# Nanobody Design Against a Bacterial STAS Domain-Containing Protein

Target, a bacterial STAS domain-containing protein: MTSTSLEHEDLREDLRRIRLGGRLDMVGVGEIELRFTSLAASKPMRVLVDLTGVSFLASVGLRCIIHSARAQEQKGGRMALLVGDNTLVRSTLETVGVSDIIPVCSDEASAIDALSG

Starting nanobody (numbered sequentially, not by an antibody scheme): QVQLQESGGGVVGPGGSLRLACAFSGRGFLLYDMAWFRQTPGEERDFVAAIGFFGGDTSYGDFVEGRFTITRDNAKNTVNLQMNFLKPEDTADYYCAARLAMRRSGDFDYWGQGTQVTVSS

Co-folded model of the target and the binder:
């Protein structure tokens, strides 16, 4: 995989969508981790992390996401994961047990609802 | 339900080494911060070492002075504490503890039964 991508959009003042794409392995995470952490965890927000375009999720990528979720929770914000029909990523998240600590959602409306307080 | 079982304690001379192990039973080992604490009778538990979820950052109590190393084996669901250059002051019951990564209070919720380390002169 020659690229790992990160895009973001503030859907509302307190709601940010971060869309990740490509491989979240050691190289890919290394390319985007600083930006991801800044966008996901620098201030209290409701953060939707969109994993629908992720082709491979290694443990380093998952650790990066969970670390930011922990940091956001500590600031009083929230994070939810959008996996859609990405069965590889969903299977990885299920095997690790991520839904026990972060909402894992099949569609954007559900993810936004999980972020509502 | 998380259950923790320590092993590897014993009697060793000053300057010796021991390797403690903690077996984690239950769901979601990767998502737990893991730690070792120790306690002598009549005293509060002292923090020894911790290792973050997935094998994240490690931290150590000041008295460790570089002598101990905490590791985790995510394939075997175990945490180990390598203890080198042991001193009589390290004599204590050693407890493994676990907390879920998103636990807000920082408190450890699960504890093992402990394993005795005795450093005899």
């Amino acid at each position: 995989m020659t690229s790992t991508s990160l895009e973001h959009e503030d859907l509302r003042e307190d709601l940010r969508r971060i869309r990740l794409g490509g491989r979240l392995d050691m190289v890919g995470v290394g390319e985007i981790e600083l930006r991801f952490t800044s966008l996901a965890a620098s201030k209290p927000m409701r953060v939707l992390v969109d994993l629908t375009g992720v082709s491979f999720l290694a443990s380093v990528g998952l650790r990066c996401i969970i670390h930011s979720a922990r940091a956001q929770e500590q600031k009083g914000g929230r994070m939810a994961l959008l996996v859609g029909d990405n069965t590889l990523v969903r299977s990885t998240l299920e095997t690790v047990g991520v839904s026990d600590i972060i909402p894992v959602c099949s569609d954007e409306a559900s993810a936004i609802d999980a972020l509502s307080g | 339900q998380v259950q923790l079982q320590e092993s590897g304690g014993g009697v060793v001379g000053p300057g010796g080494s021991l390797r403690l192990a903690c077996a984690f039973s239950g769901r979601g080992f990767l998502l737990y911060d893991m730690a070792w604490f120790r306690q002598t009778p009549g005293e509060e538990r002292d923090f020894v070492a911790a290792i973050g979820f997935f094998g994240g950052d490690t931290s150590y109590g000041d008295f460790v002075e570089g002598r101990f190393t905490i590791t985790r084996d995510n394939a075997k669901n175990t945490v180990n504490l390598q203890m080198n250059f042991l001193k009589p002051e390290d004599t204590a019951d050693y407890y493994c503890a676990a907390r879920l990564a998103m636990r807000r209070s920082g408190d450890f919720d699960y504890w093992g039964q402990g394993t005795q380390v005795t450093v005899s002169s």

All structures here are computer models, and every binding outcome is a prediction drawn from them rather than a measurement.

## 1. Phe53Leu

Phe53Leu, in the nanobody's CDR2, gives a poorer predicted binder than the starting sequence. The phenylalanine lies against target Arg63, Ile66 and His67, whereas leucine only grazes Ile66, His67 and Arg70. The nanobody's Ala101 also loses its backbone hydrogen bond to target Arg70. A flat ring probably covers this helical surface better than a smaller, branched side chain.

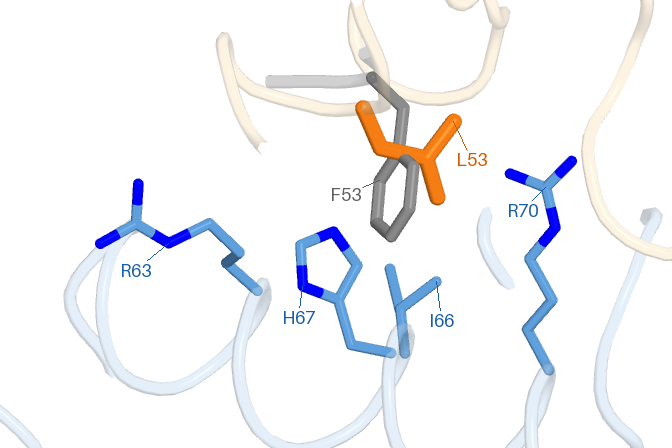
Phe53Leu with the old side chain in gray, the new one in orange, and target Arg63, Ile66, His67 and Arg70 in blue. Each close-up shows one of several predicted models, with close polar atoms joined by dashes; the discussion ignores those that don't recur across predictions.

## 2. Leu30Val and Leu100Tyr

The starting design remains the parent sequence, and combining Leu30Val in CDR1 with Leu100Tyr in CDR3 ranks far worse. The two leucines make hydrophobic contacts with target Val96 and Ile101, respectively. The variant cannot be placed reliably on the target, and the loss cannot be assigned to either mutation.

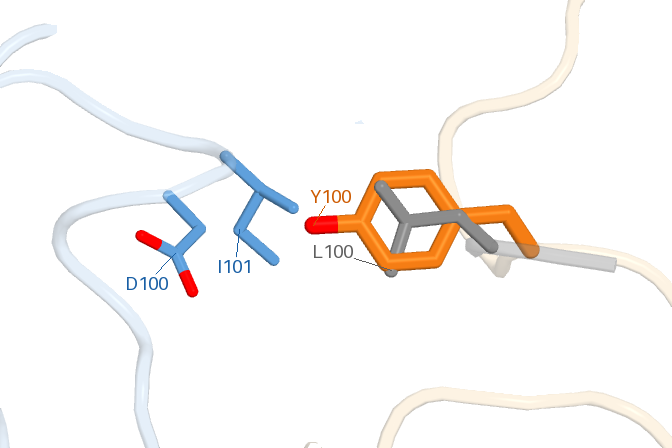
Leu100Tyr beside target Asp100 and Ile101.

## 3. Phe54Leu

With Phe54Leu in CDR2, the ranking is essentially unchanged. Phenylalanine contacts target Ser59, Leu62, Arg63 and Ile66. Leucine keeps Leu62 and Arg63, reaches Val96, and forms a backbone hydrogen bond to Arg63. The gains appear to offset the losses, and the parent sequence is retained.

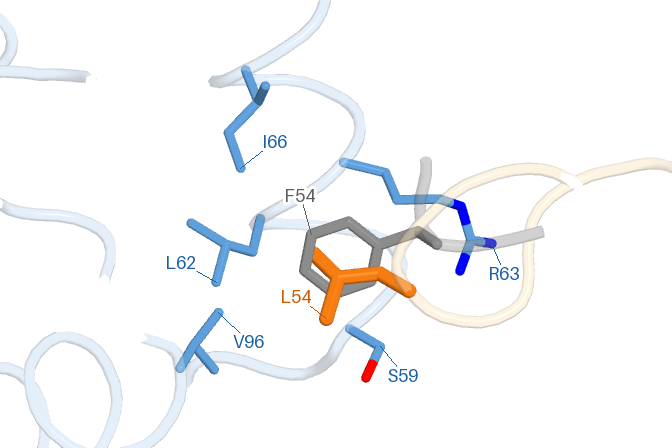
Phe54Leu among target Ser59, Leu62, Arg63, Ile66 and Val96.

## 4. Gly28Ser and Phe54Pro

Pairing Gly28Ser in CDR1 with Phe54Pro produces a far poorer predicted binder. In the parent sequence, Gly28 just brushes target Val96 and Phe54 covers part of a target helix. The variant has no dependable binding orientation. Both mutations restrict the backbone, and proline also removes the aromatic ring, so either could be responsible.

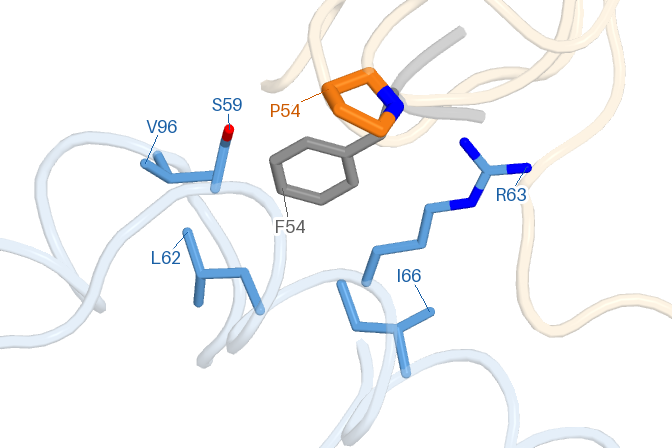
Phe54Pro with target Ser59, Leu62, Arg63, Ile66 and Val96.

## 5. Leu31Tyr and Phe53Met

The double mutation Leu31Tyr and Phe53Met ranks far worse. The nanobody's Leu31, in CDR1, normally rests against target Val96, Gly97 and Ile101, while Phe53 meets the helix bearing Ile66. The new complex is too uncertain to interpret. A hydroxyl in nonpolar surroundings or the loss of the ring at 53 might be costly, but the trial does not separate them.

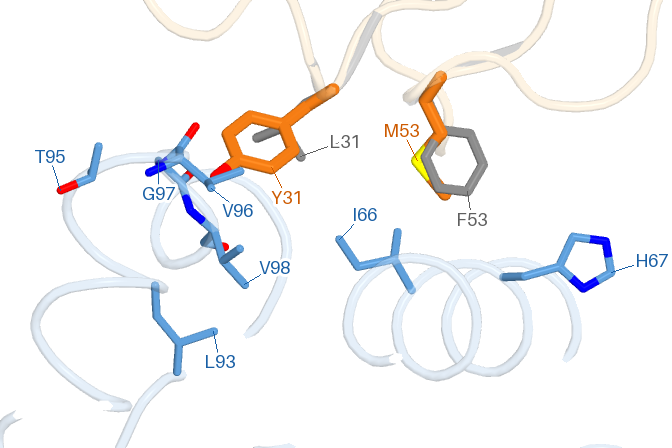
Leu31Tyr and Phe53Met laid onto the earlier design's pose, near target Ile66, His67, Val96, Gly97 and Val98.

## 6. Gly106Asp

Gly106Asp in CDR3 ranks level with the parent sequence and is not adopted. Neither residue makes lasting contact with the target, which probably explains why the added charge matters so little.

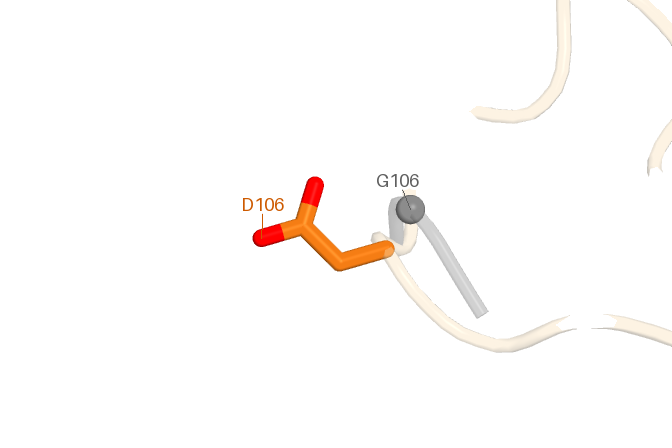
Gly106Asp, with no target residue close enough to be drawn.

## 7. Gly28Ser and Phe54Leu

When Gly28Ser accompanies Phe54Leu, the nanobody is a far poorer predicted binder. No reliable arrangement replaces the parent's contacts with target Val96 and the Ser59 to Ile66 stretch. Since Phe54Leu alone is neutral in trial 3, suspicion falls on Ser28, by itself or in combination. CDR1 may need a backbone shape that glycine adopts more easily.

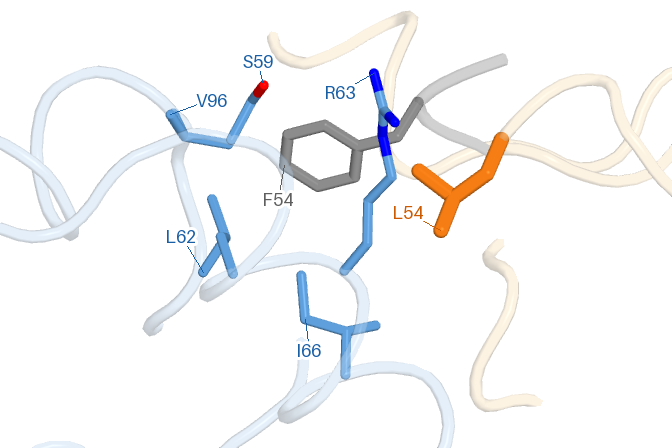
Phe54Leu near target Ser59, Leu62, Arg63, Ile66 and Val96.

## 8. Asp33Glu

Asp33Glu in CDR1 leaves the ranking about where it was. Aspartate forms a salt bridge with target Arg70, but the longer glutamate makes only marginal contact. Keeping a negative charge nearby may be enough. The parent sequence keeps Asp33.

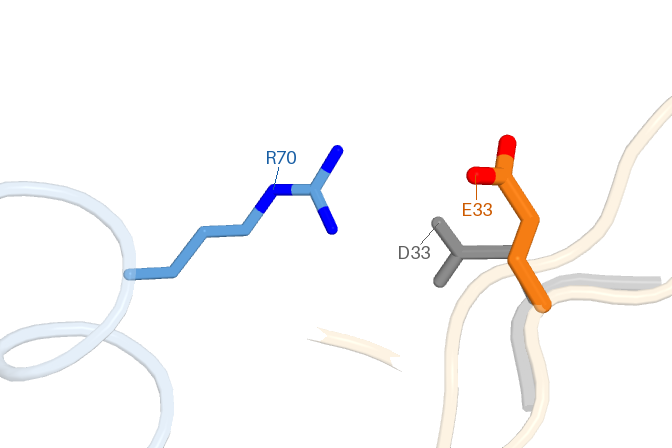
Asp33Glu beside target Arg70.

## 9. Ala101Thr

Ala101Thr in CDR3 makes neither a better nor a poorer predicted binder. Alanine hydrogen-bonds to target Arg70 through its backbone, and threonine also hydrogen-bonds to that residue. One interaction seems to stand in for the other, and the mutation is not kept.

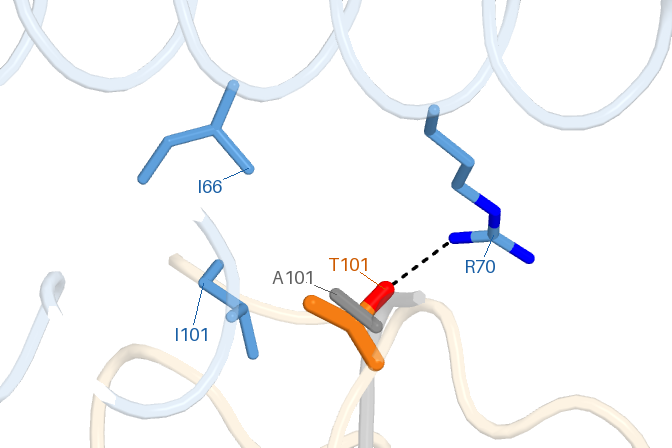
Ala101Thr with target Ile66, Arg70 and Ile101.

## 10. Leu100Gly

Leu100Gly in CDR3 yields a better predicted binder. Leucine touches target Ile101, while glycine has no persistent contact, so the benefit appears indirect. The nanobody's Arg27 gains a hydrogen bond to the backbone of target Glu94 and closer contact with Asp100. Its Leu31 reaches target Val98, although its Phe54 leaves Ile66. Removing bulk may let CDR1 settle more closely. This variant becomes the parent sequence.

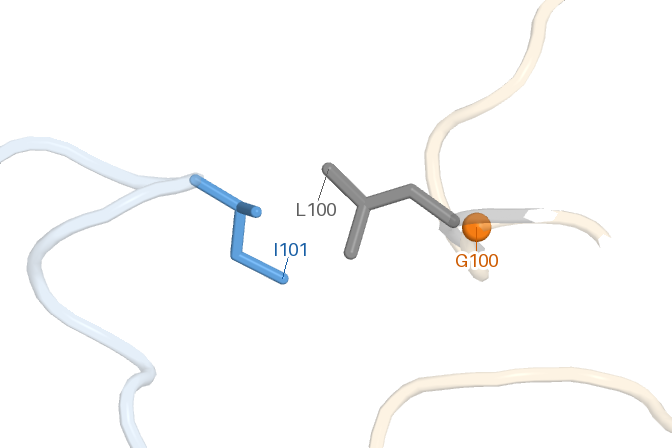
Leu100Gly beside target Ile101.

## 11. Leu30Gly and Gly56Ala

Together, Leu30Gly and Gly56Ala rank far worse than the new parent sequence. Leu30 lies against target Val96, and Gly56, in CDR2, skims target Arg63. The variant finds no convincing placement. Loosening CDR1 or constraining CDR2 could each disturb the fit, but the contacts do not show which matters.

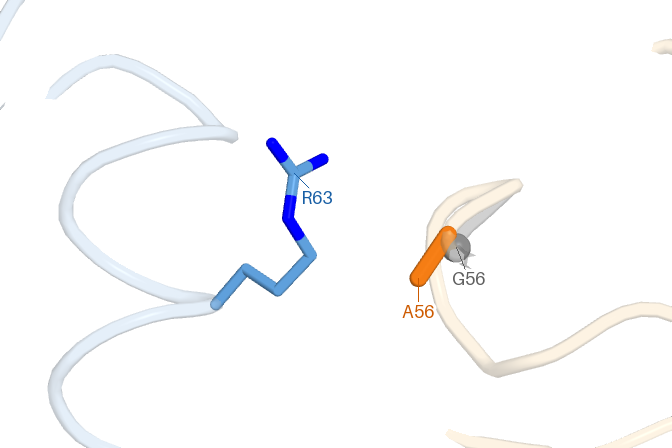
Gly56Ala next to target Arg63.

## 12. Leu31Trp and Met102Ile

Introducing Leu31Trp in CDR1 and Met102Ile in CDR3 gives a better predicted binder. Tryptophan retains leucine's contacts with target Val98 and Ile101, extends to Leu62, Arg63 and Ile66, and hydrogen-bonds to the Val96 backbone. Its broad ring system thus spans a largely hydrophobic patch.

Isoleucine keeps methionine's contacts with target Ala69, Glu73 and Ile101, but exchanges Arg70 for the target's nonpolar Ile66 and Ile102. Elsewhere, nanobody Leu30 leaves target Val96, and nanobody Phe53 leaves target Arg63. Fuller hydrophobic packing plausibly explains the gain, though this trial cannot divide the credit. Both mutations enter the parent sequence.

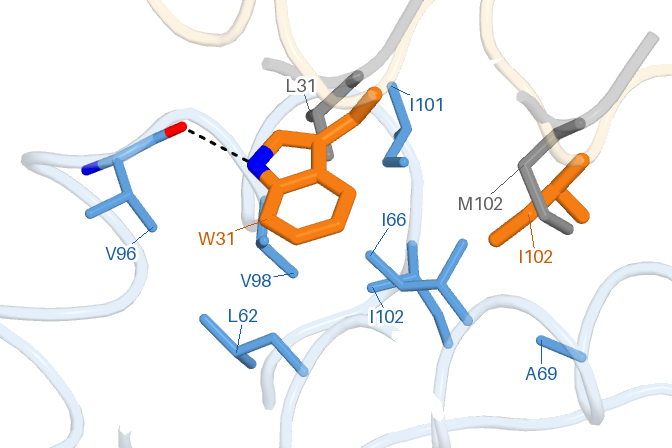
Leu31Trp and Met102Ile among target Leu62, Ile66, Ala69, Val96, Val98, Ile101 and Ile102.

## 13. Phe54Leu and Ile102Met

A variant carrying Phe54Leu and Ile102Met ranks far worse. It docks differently, with Leu54 contacting target Leu57, Ala58, Ser59, Leu62, Thr92 and Val96, where phenylalanine meets Ser59 and Arg63. Met102 touches target Ile66, Arg70 and Ile101 but loses Ala69, Glu73 and Ile102. Wider contact at one position evidently need not improve the whole complex.

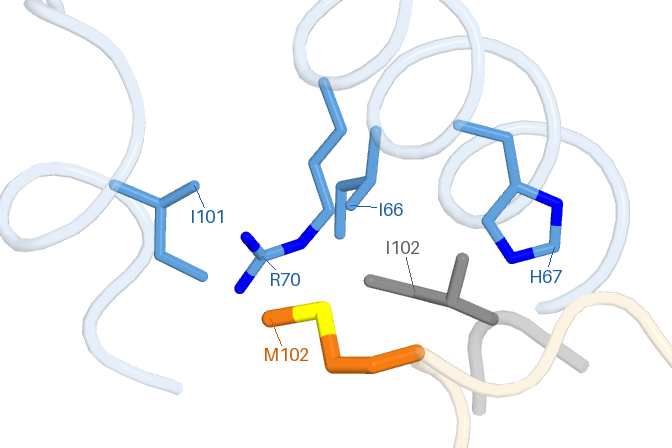
Ile102Met, with the old binder laid onto the new pose, near target Ile66, His67, Arg70 and Ile101.

## 14. Gly28Ser and Ile102Met

Gly28Ser with Ile102Met makes a far poorer predicted binder. Where glycine brushes target Val96 and Gly97, serine hydrogen-bonds to target Asp100, but the neighboring nanobody Arg27 loses its bond to the Glu94 backbone. Methionine gives up target Ile66 and Glu73 and picks up Arg70. The new interactions apparently fail to compensate, and either mutation may contribute.

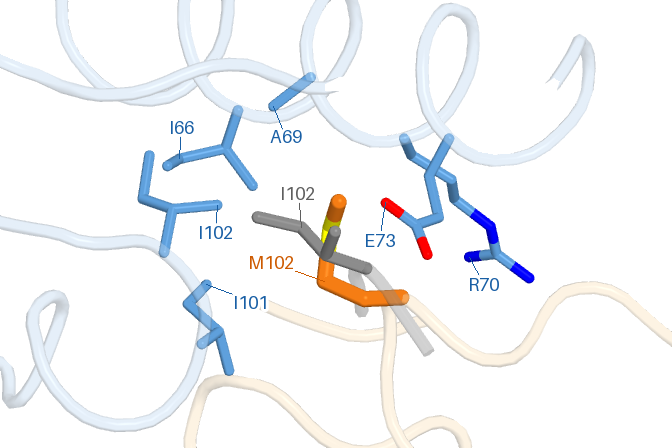
Ile102Met among target Ile66, Ala69, Arg70, Glu73, Ile101 and Ile102.

## 15. Ile102Met

On its own, Ile102Met ranks far worse. Isoleucine sits among target Ile66, Ala69, Glu73, Ile101 and Ile102, whereas the methionine variant cannot be positioned with confidence. This mutation could therefore account for the losses in trials 13 and 14. Methionine serves in earlier parents with Leu31, so the need for a compact, branched side chain may be tied to Trp31.

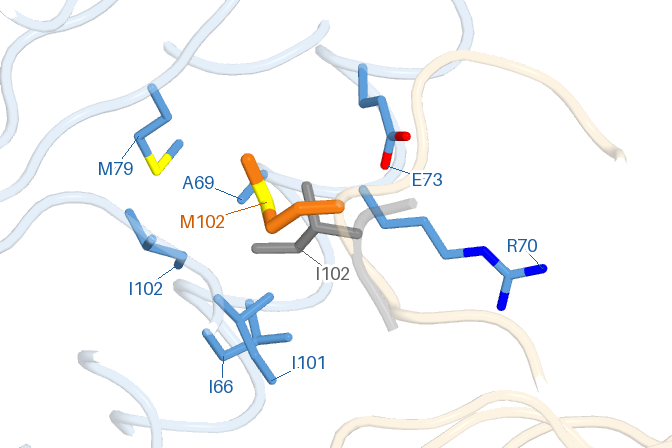
Ile102Met with target Ile66, Ala69, Arg70, Glu73, Met79, Ile101 and Ile102.

## 16. Leu30Ala and Trp31Leu

Leu30Ala combined with Trp31Leu is a poorer predicted binder. Position 30 makes no sustained contact as either leucine or alanine. Leu31 touches target Val96, Gly97, Val98 and Ile101, but lacks tryptophan's reach to Leu62, Arg63 and Ile66 and its hydrogen bond. The contacts suggest position 31 as the likelier cause.

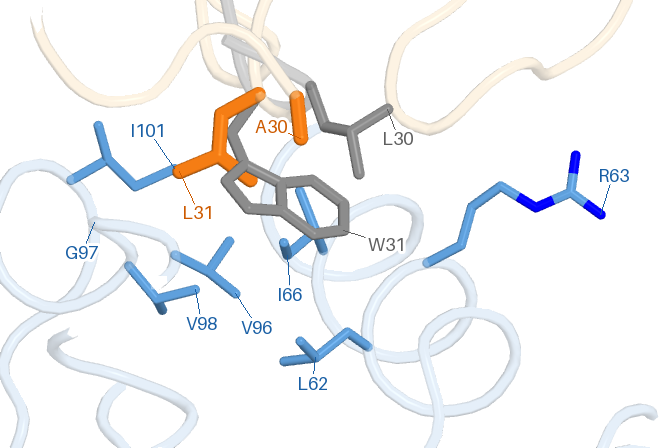
Trp31Leu and Leu30Ala near target Leu62, Arg63, Ile66, Val96, Val98 and Ile101.

## 17. Trp31Leu

Trp31Leu alone ranks worse than the parent sequence. Leucine again loses the helix contacts and the hydrogen bond to the target's Val96 backbone. The nanobody's Leu30, Phe53 and Phe54 regain target Val96, Arg63 and Leu62, respectively, without making up the difference. Tryptophan therefore contributes in its own right, probably through both its size and its ring NH donor.

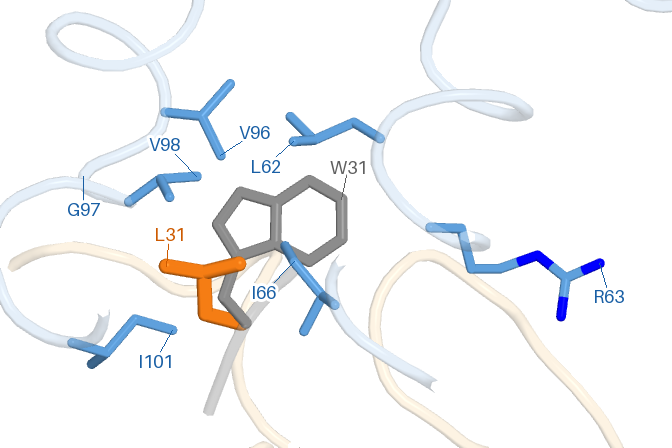
Trp31Leu with target Leu62, Arg63, Ile66, Val96, Gly97, Val98 and Ile101.

## 18. Arg27Leu and Gly28Ser

The adjacent CDR1 mutations Arg27Leu and Gly28Ser give a far poorer predicted binder. Arginine forms a salt bridge with target Asp100 and a hydrogen bond to the Glu94 backbone, and a leucine side chain can supply neither. The variant's placement is unreliable. Because Ser28 appears in other low-ranking variants, arginine's own contribution remains uncertain.

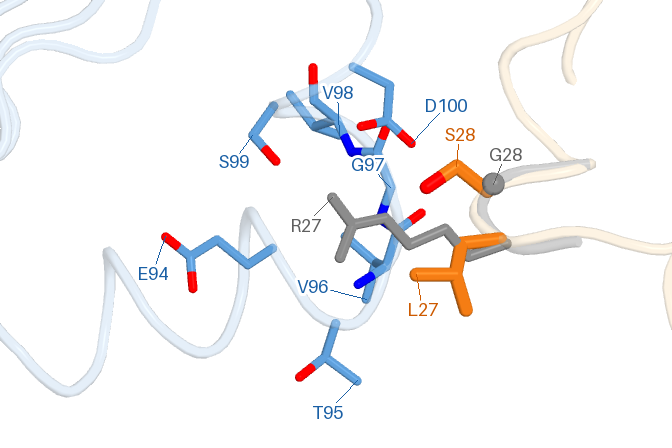
Arg27Leu and Gly28Ser laid onto the earlier design's pose, along target Glu94 to Asp100.

## 19. Phe54Leu

Applied to the current parent sequence, Phe54Leu ranks far worse. Phenylalanine rests against target Ser59 and Arg63, while the leucine variant yields no trustworthy complex. The same mutation is neutral in trial 3, so its effect depends on the surrounding sequence. With Trp31 now contacting target Leu62 and Arg63, leucine may be unable to take up its earlier position.

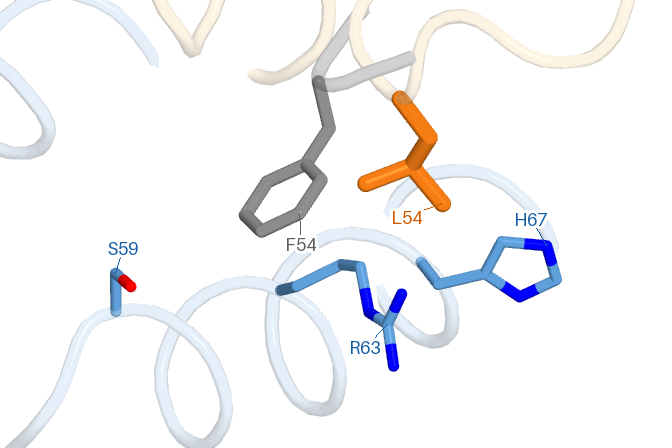
Phe54Leu laid onto the earlier design's pose, beside target Ser59, Arg63 and His67.

## The resulting design

The best design comes from trial 12 and carries Leu31Trp, Leu100Gly and Met102Ile. It is a far better predicted binder than the starting nanobody, although its modeled interface is only moderately certain.

Final sequence: QVQLQESGGGVVGPGGSLRLACAFSGRGFLWYDMAWFRQTPGEERDFVAAIGFFGGDTSYGDFVEGRFTITRDNAKNTVNLQMNFLKPEDTADYYCAARGAIRRSGDFDYWGQGTQVTVSS

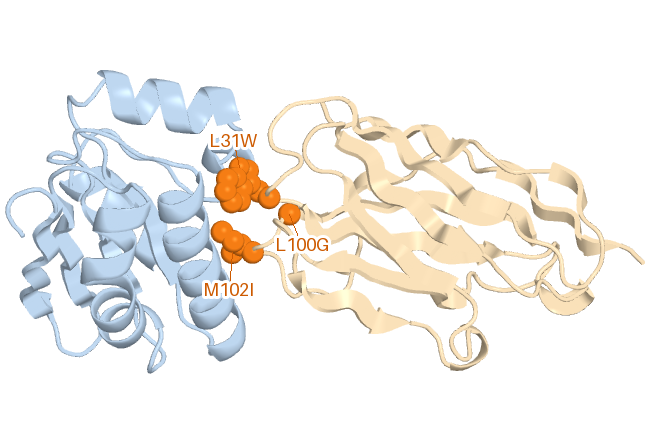
The whole final complex, with the target in pale blue, the nanobody in pale orange, and side chains that differ from the start as orange spheres.

## What the target favors

The predictions favor filling the hydrophobic surface formed by target Leu62, Ile66, Ala69, Val98, Ile101 and Ile102. On the nanobody, this means tryptophan at 31, which also bonds to the target's Val96 backbone, together with branched isoleucine at 102. Phenylalanines at 53 and 54 cover the adjoining helix, and glycine is preferred to leucine at 100 despite making no steady contact.

Polar contacts border this core. Nanobody Arg27 pairs with target Asp100, while nanobody Asp33 and the Ala101 backbone engage target Arg70. Glutamate at 33, threonine at 101 and aspartate at 106 are each tolerated in the starting design without benefit. Nanobody Arg99 remains near the like-charged target Arg70, a possible repulsion that no trial tests.

The predictions argue against leucine at 31, 53 or, in the final background, 54, and against methionine at 102 alongside Trp31. They also favor keeping Gly28, since every variant with serine there ranks far worse, although that mutation is never tested alone.